# Substitutions in a nanobody against bacterial peptide deformylase

The starting design is a nanobody modelled against bacterial peptide deformylase, the enzyme that removes the formyl group from new proteins.

Target sequence: MAILPIRIWGDPVLTRRATAVDRITAEERKLISDMMDTMKAADGAGLAAPQVGVSKRIFVFRRGEELLALINPKITKREGGRKVGNEGCLSIPGVQGKVARHVRVVITGRNEKGKVVEYECEDGDEQGRAATCVQHELDHLDGVLYLDKLVPDTLVWVIEALDEDGEETVVLEETTAEEVKEAYKQRRLPPNVHIPDTLRERIERPESQAARKPIKPKAVKVKA

Starting nanobody: QVQLQESGGGLVQPGGSLRLSCSASGSDFSLYTMGWYRQALGKQRELVANISSDGSTKYIDSVKGRFTISRDNAKNMVYLQMNSLKPEDTAVYFCNARRISTKFYVRILNYWGQGTQVTVSS

Modelled complex:
């Protein structure tokens, strides 16, 4: 089992349309196994093959406690209306923003064994953000990032801080997709941007190094 | 979900010692910052000590040199050794598990135990 490098914004593979899988072979089964291990190690909710440099229509995701894979996925039903929620991406560490997604979807495809499968995914207590996740991961296969679907004025940097008791926390600083893209092109993220330890050693390109320091209070929205 | 269960509280004379234990359920224990908080009657809950995922520790000034926090990731346990206890250490002591999660978006996960009473009285 291999932990695969995660590609970050700026890599052309992330904005390319991924190619449908014609035949499912041992190569695809190994890729899916490695992607599941990579997603778990990075503490992710989902991972698309382009994020590990493979331009194939494959993603893995969590639905509650289940770890599932889909090859050539297609959403066949969208239900329950759309709800605005926070999203982030393993390929764009240090930021999050709000996107409107359908709260229930039905998604089909083949699993790693080649069997046709159909998954009902619903955001909620039982499954977590499964519906949002599969929509997010399917977008990756079309070269679409959540940055392309933001609710206006909702993108923030996640900045490491210490609270009054010296406990680790984060504060959120407003930004724009243009600013984030420019920071990634320059390979210089803002100081104290939060890159999780579970992800830091797994991304393909090193992030700017910054000393952690207490920050001045700003408006902070961190959801439990 | 993480469930936390404290043990080891009780009545002790000034100058005495107690060792608090906290067992945690669930995977990912090693990713959490584990902590002990205390709440004396009529006061707000305050941090006593914590130990981060990398083993770094912090203590409030009033317990430095007297209290030691430690963790055993293999057993999902965190401990607070309390020496040279003083009447002002009397409180309910709570185990806490805290983590910045970025699974999809940032959240602060924050779980508490039920608490264990420590009474320091002559």
């Amino acid at each position: 089992m291999a932990i695969l490098p995660i590609r970050i914004w700026g890599d052309p593979v992330l904005t390319r349309r991924a190619t449908a899988v014609d035949r499912i072979t041992a190569e695809e089964r190994k890729l899916i196994s490695d992607m599941m291990d990579t997603m778990k190690a990075a503490d992710g909710a989902g991972l698309a093959a382009p994020q590990v440099g493979v331009s194939k229509r494959i993603f893995v995701f969590r639905r509650g406690e289940e770890l599932l894979a889909l090859i050539n996925p297609k959403i066949t039903k969208r239900e329950g209306g759309r709800k605005v929620g926070n999203e982030g991406c393993l390929s764009i560490p240090g930021v999050q923003g709000k996107v409107a997604r359908h709260v229930r979807v039905v998604i089909t495809g083949r699993n790693e064994k080649g069997k046709v499968v159909e998954y009902e995914c619903e955001d909620g207590d039982e499954q977590g953000r499964a519906a949002t996740c599969v929509q997010h991961e399917l977008d990756h296969l079309d070269g679409v990032l959540y940055l392309d679907k933001l609710v206006p004025d909702t993108l923030v940097w996640v900045i490491e801080a210490l609270d009054e008791d010296g406990e680790e926390t984060v504060v959120l600083e407003e930004t724009t997709a243009e600013e984030v893209k420019e920071a990634y092109k320059q390979r210089r993220l803002p100081p104290n941007v939060h890159i999780p330890d579970t992800l830091r050693e797994r991304i393909e390109r090193p992030e700017s190094q910054a000393a952690r320091k207490p920050i001045k209070p700003k408006a902070v929205k961190v959801k439990a | 979900q993480v469930q936390l269960q404290e043990s080891g509280g009780g009545l002790v004379q000034p100058g005495g010692s107690l060792r608090l234990s906290c067992s945690a359920s669930g995977s990912d224990f090693s990713l959490y910052t584990m902590g002990w908080y205390r709440q004396a009657l009529g006061k707000q809950r305050e941090l006593v000590a914590n130990i981060s995922s990398d083993g770094s520790t912090k203590y409030i000034d009033s317990v430095k040199g007297r209290f030691t926090i430690s963790r055993d990731n293999a057993k999902n346990m965190v401990y607070l050794q309390m020496n040279s206890l003083k009447p002002e250490d009397t409180a309910v002591y709570f185990c806490n598990a805290r983590r910045i999660s970025t699974k999809f978006y940032v959240r602060i996960l924050n779980y508490w135990g039920q608490g264990t009473q420590v009474t320091v009285s002559s």

Numbering runs sequentially along each chain, not by an antibody scheme. Target residues are always labelled as such; all others belong to the nanobody. Every structure and effect on binding here comes from computation, not experiment.

The CDR3 loop supplies most of the interface. F104 nestles among target A45, E87, T132, C133 and H136, while I100 lies along the target strand from E168 to V170. Framework Y37 and CDR2 N50 hydrogen bond to target E167. This design is the first parent sequence.

## R to K at position 99, F to L at 104, Y to R at 105

In CDR3, R99 forms a salt bridge with target D43, F104 supplements its packing with a backbone hydrogen bond to target G88, and Y105 touches target N86. Predicted affinity decreases sharply, and the mutant cannot be placed reliably. Losing two aromatic rings plausibly costs packing, although no single substitution can be blamed.

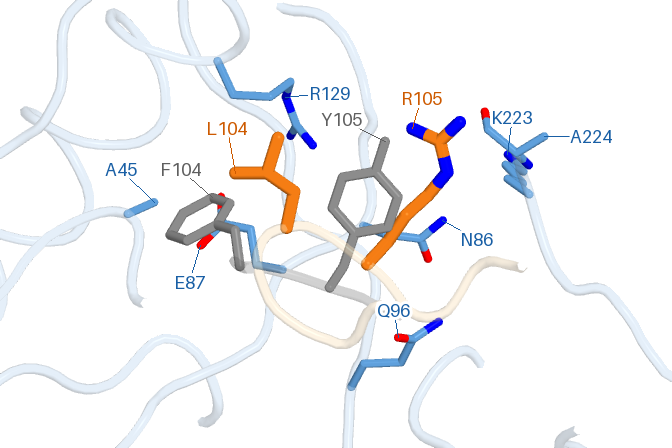
F to L at 104 and Y to R at 105, overlaid on the parent pose near target A45, N86 and E87, with old side chains gray, new ones orange and target residues blue. Throughout, dashed lines are the polar contacts of just the one model drawn; some don't hold up in repeat predictions, and the text doesn't count them.

## L to W at position 31, R to K at 98, I to F at 100

L31 in CDR1 touches target T198, R98 hydrogen bonds to the backbone of target E168, and I100 rests on that same strand. The modelled interface deteriorates severely, leaving no dependable binding arrangement. The larger rings may not fit, or lysine may miss arginine's hydrogen bond.

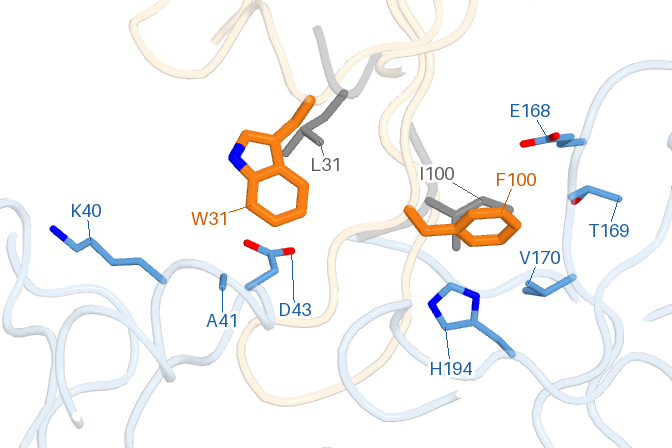
I to F at 100 and L to W at 31, with target D43, E168, T169 and V170.

## I to Q at position 100, R to K at 107

I100 contacts the target strand and target H194, whereas R107 only grazes target V222 and K223. The pair is computed to be strongly unfavorable, and the binding geometry becomes uncertain. A polar amide in place of a well-packed hydrophobic side chain is the likelier cause.

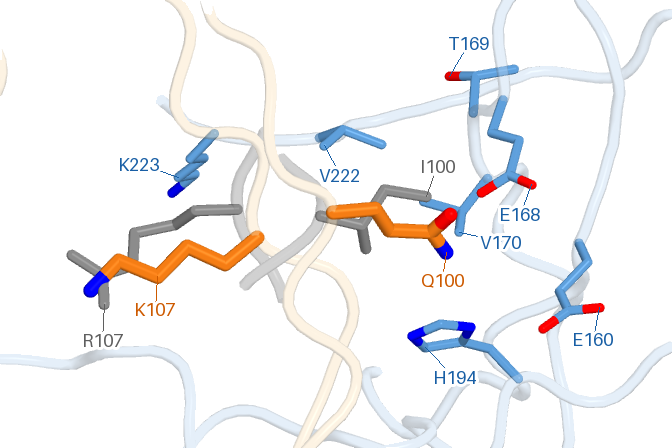
I to Q at 100 and R to K at 107, overlaid on the parent pose near target T169, V170 and V222.

## L to K at position 31, K to P at 103, V to I at 106

L31 touches target T198, K103 forms a salt bridge with target D43, and V106 sits against target V158 and V170. Predicted affinity decreases. K31 merely brushes target D43, P103 contacts target A45, and I106 trades target V170 for target H194 and P196. The lost contacts may outweigh the new ones, and the starting design remains the parent sequence.

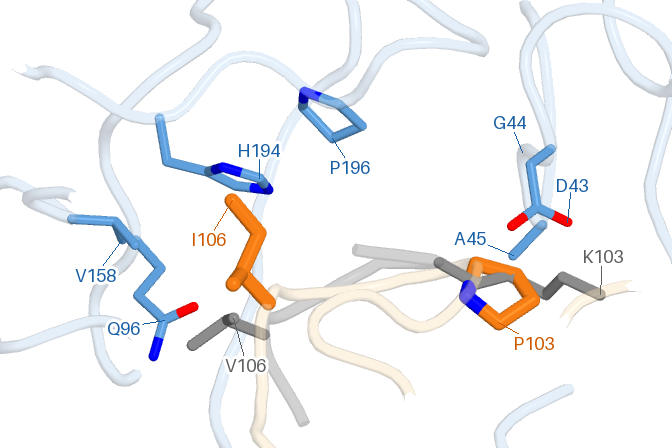
V to I at 106 and K to P at 103, with target D43, A45, V158 and H194.

## T to K at position 33, T to Y at 102, I to L at 108

T33 in CDR1 scarcely reaches target E167, while T102 and I108 touch target P196 and V222, respectively. Predicted affinity increases, and this mutant becomes the parent sequence.

K33 forms a salt bridge with target E167, as does the unchanged K58. Y102 leans on target V170 and H194, and L108 skims target T169. Both charge pairing and aromatic packing could contribute.

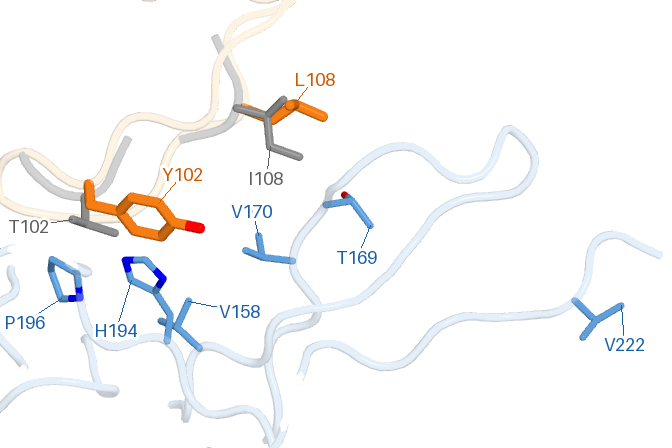
T to Y at 102 and I to L at 108, with target V170, H194, P196 and V222.

## R to Y at position 99, K to G at 103

In the new parent sequence, R99 has no stable contact, and K103 lies against target D43 and R62. The modelled interface improves, so both substitutions are carried forward.

Y99 also lacks a stable partner, and G103 only grazes target D43. Elsewhere, L47 gains packing against target D165, while Y105 loses it against target R129. Removing lysine may relieve repulsion from target R62, though its effect is not isolated.

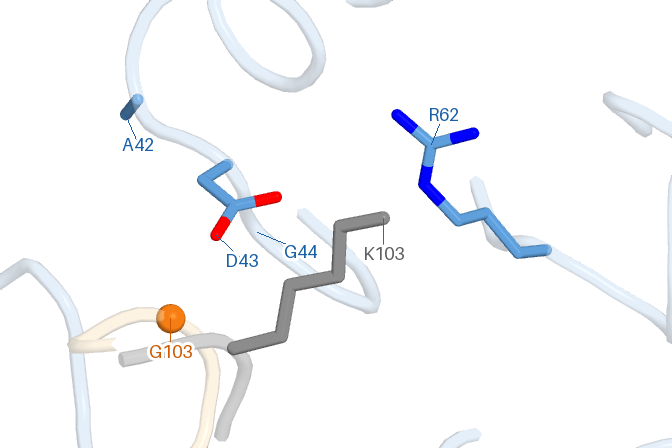
K to G at 103, with target D43, G44 and R62.

## Y to R at position 99, R to E at 107, N to D at 110

None of these CDR3 residues consistently touches the target. With arginine restored and two acidic groups added, predicted affinity is essentially unchanged, and the parent sequence stays. The new residues find no lasting contacts, while R98 loses its hydrogen bond to the target E168 backbone. Opposing effects could be cancelling.

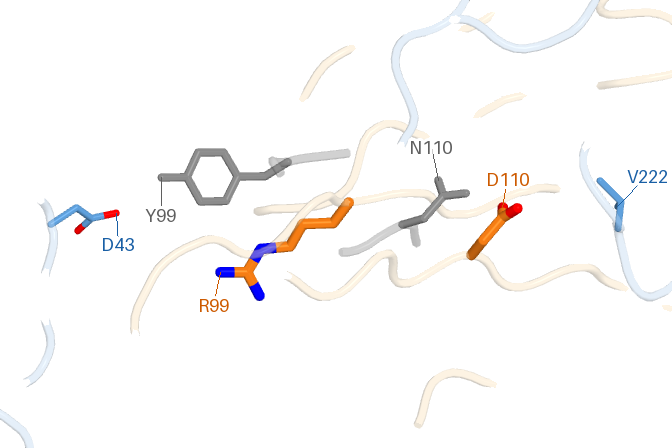
Y to R at 99 and N to D at 110, with target D43 and V222.

## Y to F at position 32, N to D at 110

This mutant removes a hydroxyl from CDR1 and adds a negative charge to CDR3, at residues with no persistent target contact. It is computed to be unfavorable. Neither replacement engages the target, so contacts do not explain the loss.

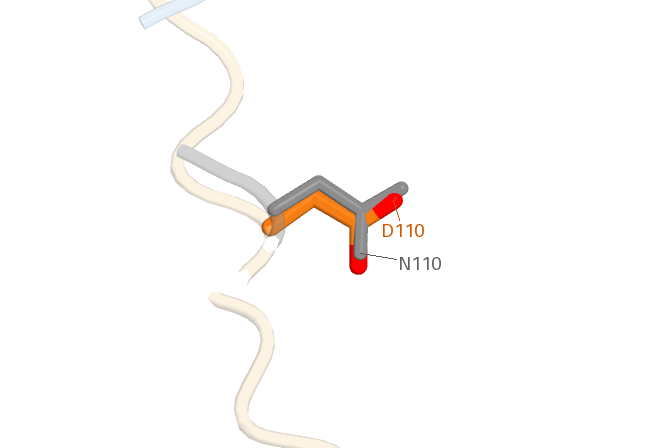
N to D at 110, with no target residue close enough to draw.

## K to R at position 58, I to V at 100

K58 in CDR2 hydrogen bonds to the target D165 backbone and pairs with target E167. I100 spans target E168, T169 and V170. Predicted affinity decreases steeply.

R58 rests against target D165 without either polar interaction, and V100 reaches only target E168. Both substitutions are conservative, but the site appears to depend on shape and reach as well as charge and hydrophobicity.

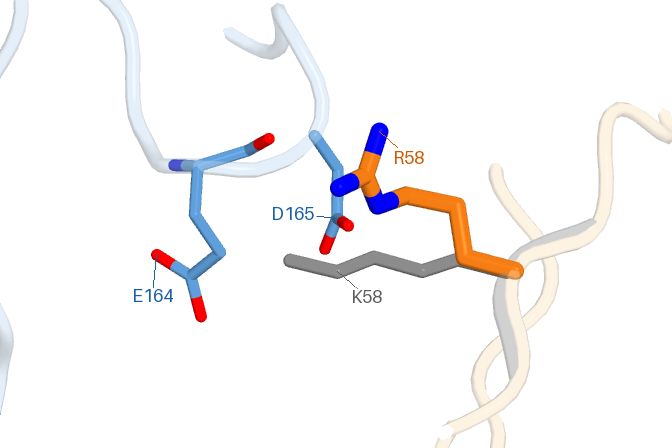
K to R at 58, with the parent nanobody overlaid on the new pose near target E164 and D165.

## N to E at position 50, R to G at 98

N50 hydrogen bonds to target E167. R98 forms a salt bridge with target D163 and a hydrogen bond to the target E168 backbone. The modelled interface deteriorates greatly, and no trustworthy placement emerges. Adding a negative charge while removing a positive one probably suits this acidic patch poorly.

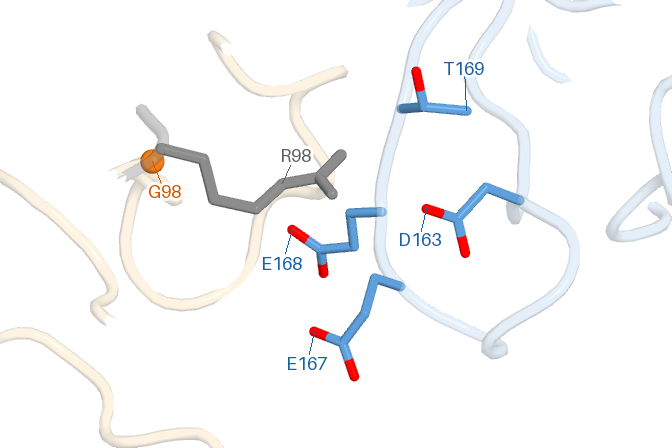
R to G at 98, overlaid on the parent pose near target D163, E167 and E168.

## R to E at position 107, N to D at 110

Neither R107 nor N110 holds a stable target contact. Making both acidic is computed to be favorable, and the mutant becomes the parent sequence.

E107 and D110 also lack stable partners, leaving the gain unexplained by contacts. The same pair gave no gain when accompanied by Y to R at position 99, which suggests that tyrosine is preferable there in this background.

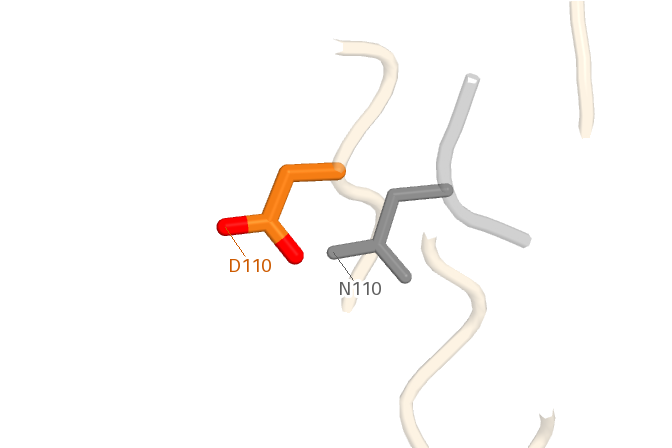
N to D at 110, with no target residue within drawing range.

## Y to L at position 102, Y to E at 105

Y102 rests on target H194, and Y105 covers target N86, E87 and Q96. A large decrease in predicted affinity follows, with no reliable model of the complex. Both rings are lost, and glutamate at 105 may also be repelled by target E87.

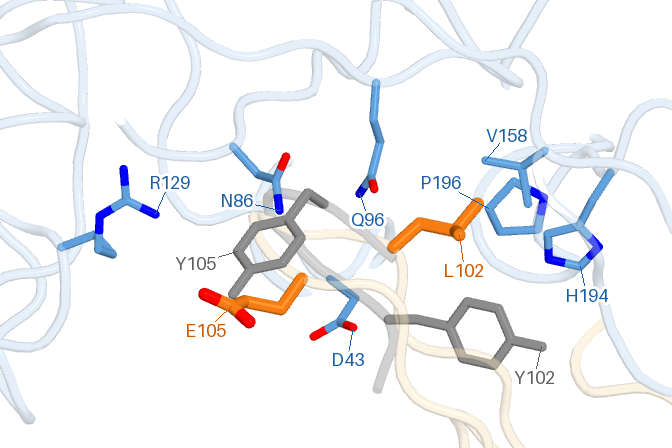
Y to L at 102 and Y to E at 105, with target N86, Q96 and H194.

## G to Y at position 103, Y to H at 105, L to I at 108

G103 lightly touches target D43, Y105 lies across target N86, E87 and Q96, and L108 skims target T169 and V170. The combination is computed to be highly unfavorable, and its contacts cannot be assigned with confidence. Tyrosine may crowd position 103, while histidine offers less packing surface at 105.

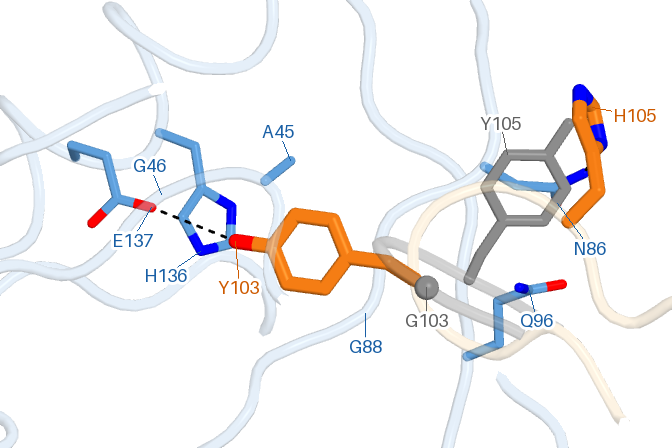
G to Y at 103 and Y to H at 105, with target A45, N86, Q96 and H136.

## G to N at position 103, V to H at 106

G103 sits at the edge of target D43. V106 packs against target V158 and V170 and makes a backbone hydrogen bond to target Q96. The modelled interface deteriorates sharply.

N103 only brushes target D43 and G44, and H106 retains just target V158. Y105 also loses target Q96, although F104 gains target C133. The larger, more polar histidine may unsettle the loop, or the loop may need glycine's flexibility.

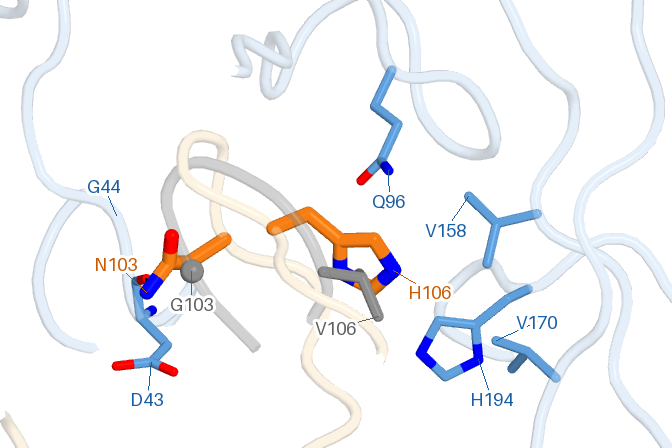
V to H at 106 and G to N at 103, with target D43, Q96, V158 and V170.

## N to L at position 50, Y to Q at 105

N50 supplies a hydrogen bond to target E167, and Y105 contacts target N86, E87 and Q96. Predicted affinity decreases greatly, and the nanobody's placement is uncertain. Leucine's side chain cannot hydrogen bond and glutamine lacks a ring, so either could be responsible.

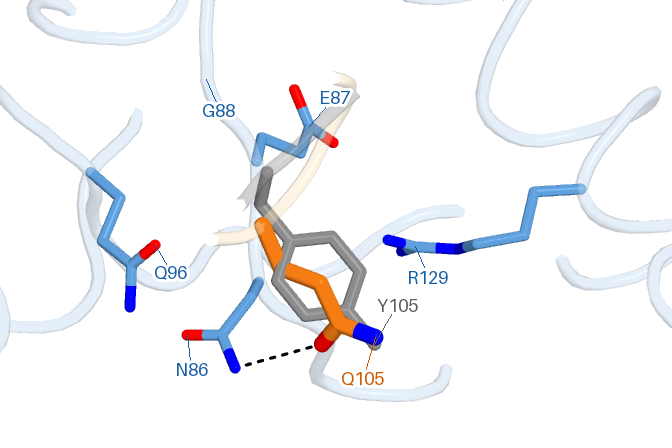
Y to Q at 105, with target N86, E87 and Q96.

## The resulting design and what the target favors

The best design carries T to K at position 33, R to Y at 99, T to Y at 102, K to G at 103, R to E at 107, I to L at 108 and N to D at 110. Its interface is confidently modelled, and its predicted affinity is far above that of the starting design.

Final sequence: QVQLQESGGGLVQPGGSLRLSCSASGSDFSLYKMGWYRQALGKQRELVANISSDGSTKYIDSVKGRFTISRDNAKNMVYLQMNSLKPEDTAVYFCNARYISYGFYVELLDYWGQGTQVTVSS

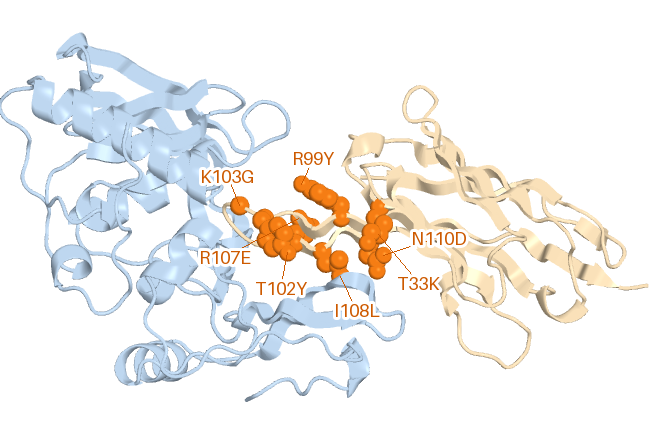
The whole final complex, with the target pale blue, the nanobody pale orange and side chains that differ from the start as orange spheres.

Because every mutant combines substitutions, preferences at single positions remain inferences. Facing the target's acidic patch, the predictions favor positive charges and hydrogen bond donors: K33, N50 and K58 converge on target E167, and R98 pairs with target D163. Framework L47 packs alongside, against target D165 and E167.

In CDR3, they favor branched hydrophobic residues at I100 and V106, around target V170. Aromatic rings carry the remaining packing: Y102 on target H194, F104 among target A45, E87, T132 and H136, and Y105 across target N86, E87 and Q96. Glycine at 103, tyrosine at 99 and the acidic pair at 107 and 110 accompany predicted gains despite little direct contact.

The predictions argue against adding negative charge opposite the acidic patch, enlarging position 103, or replacing the interface aromatics. They also favor keeping K58, I100 and V106 exactly, since even mutants with conservative substitutions there are computed to be unfavorable.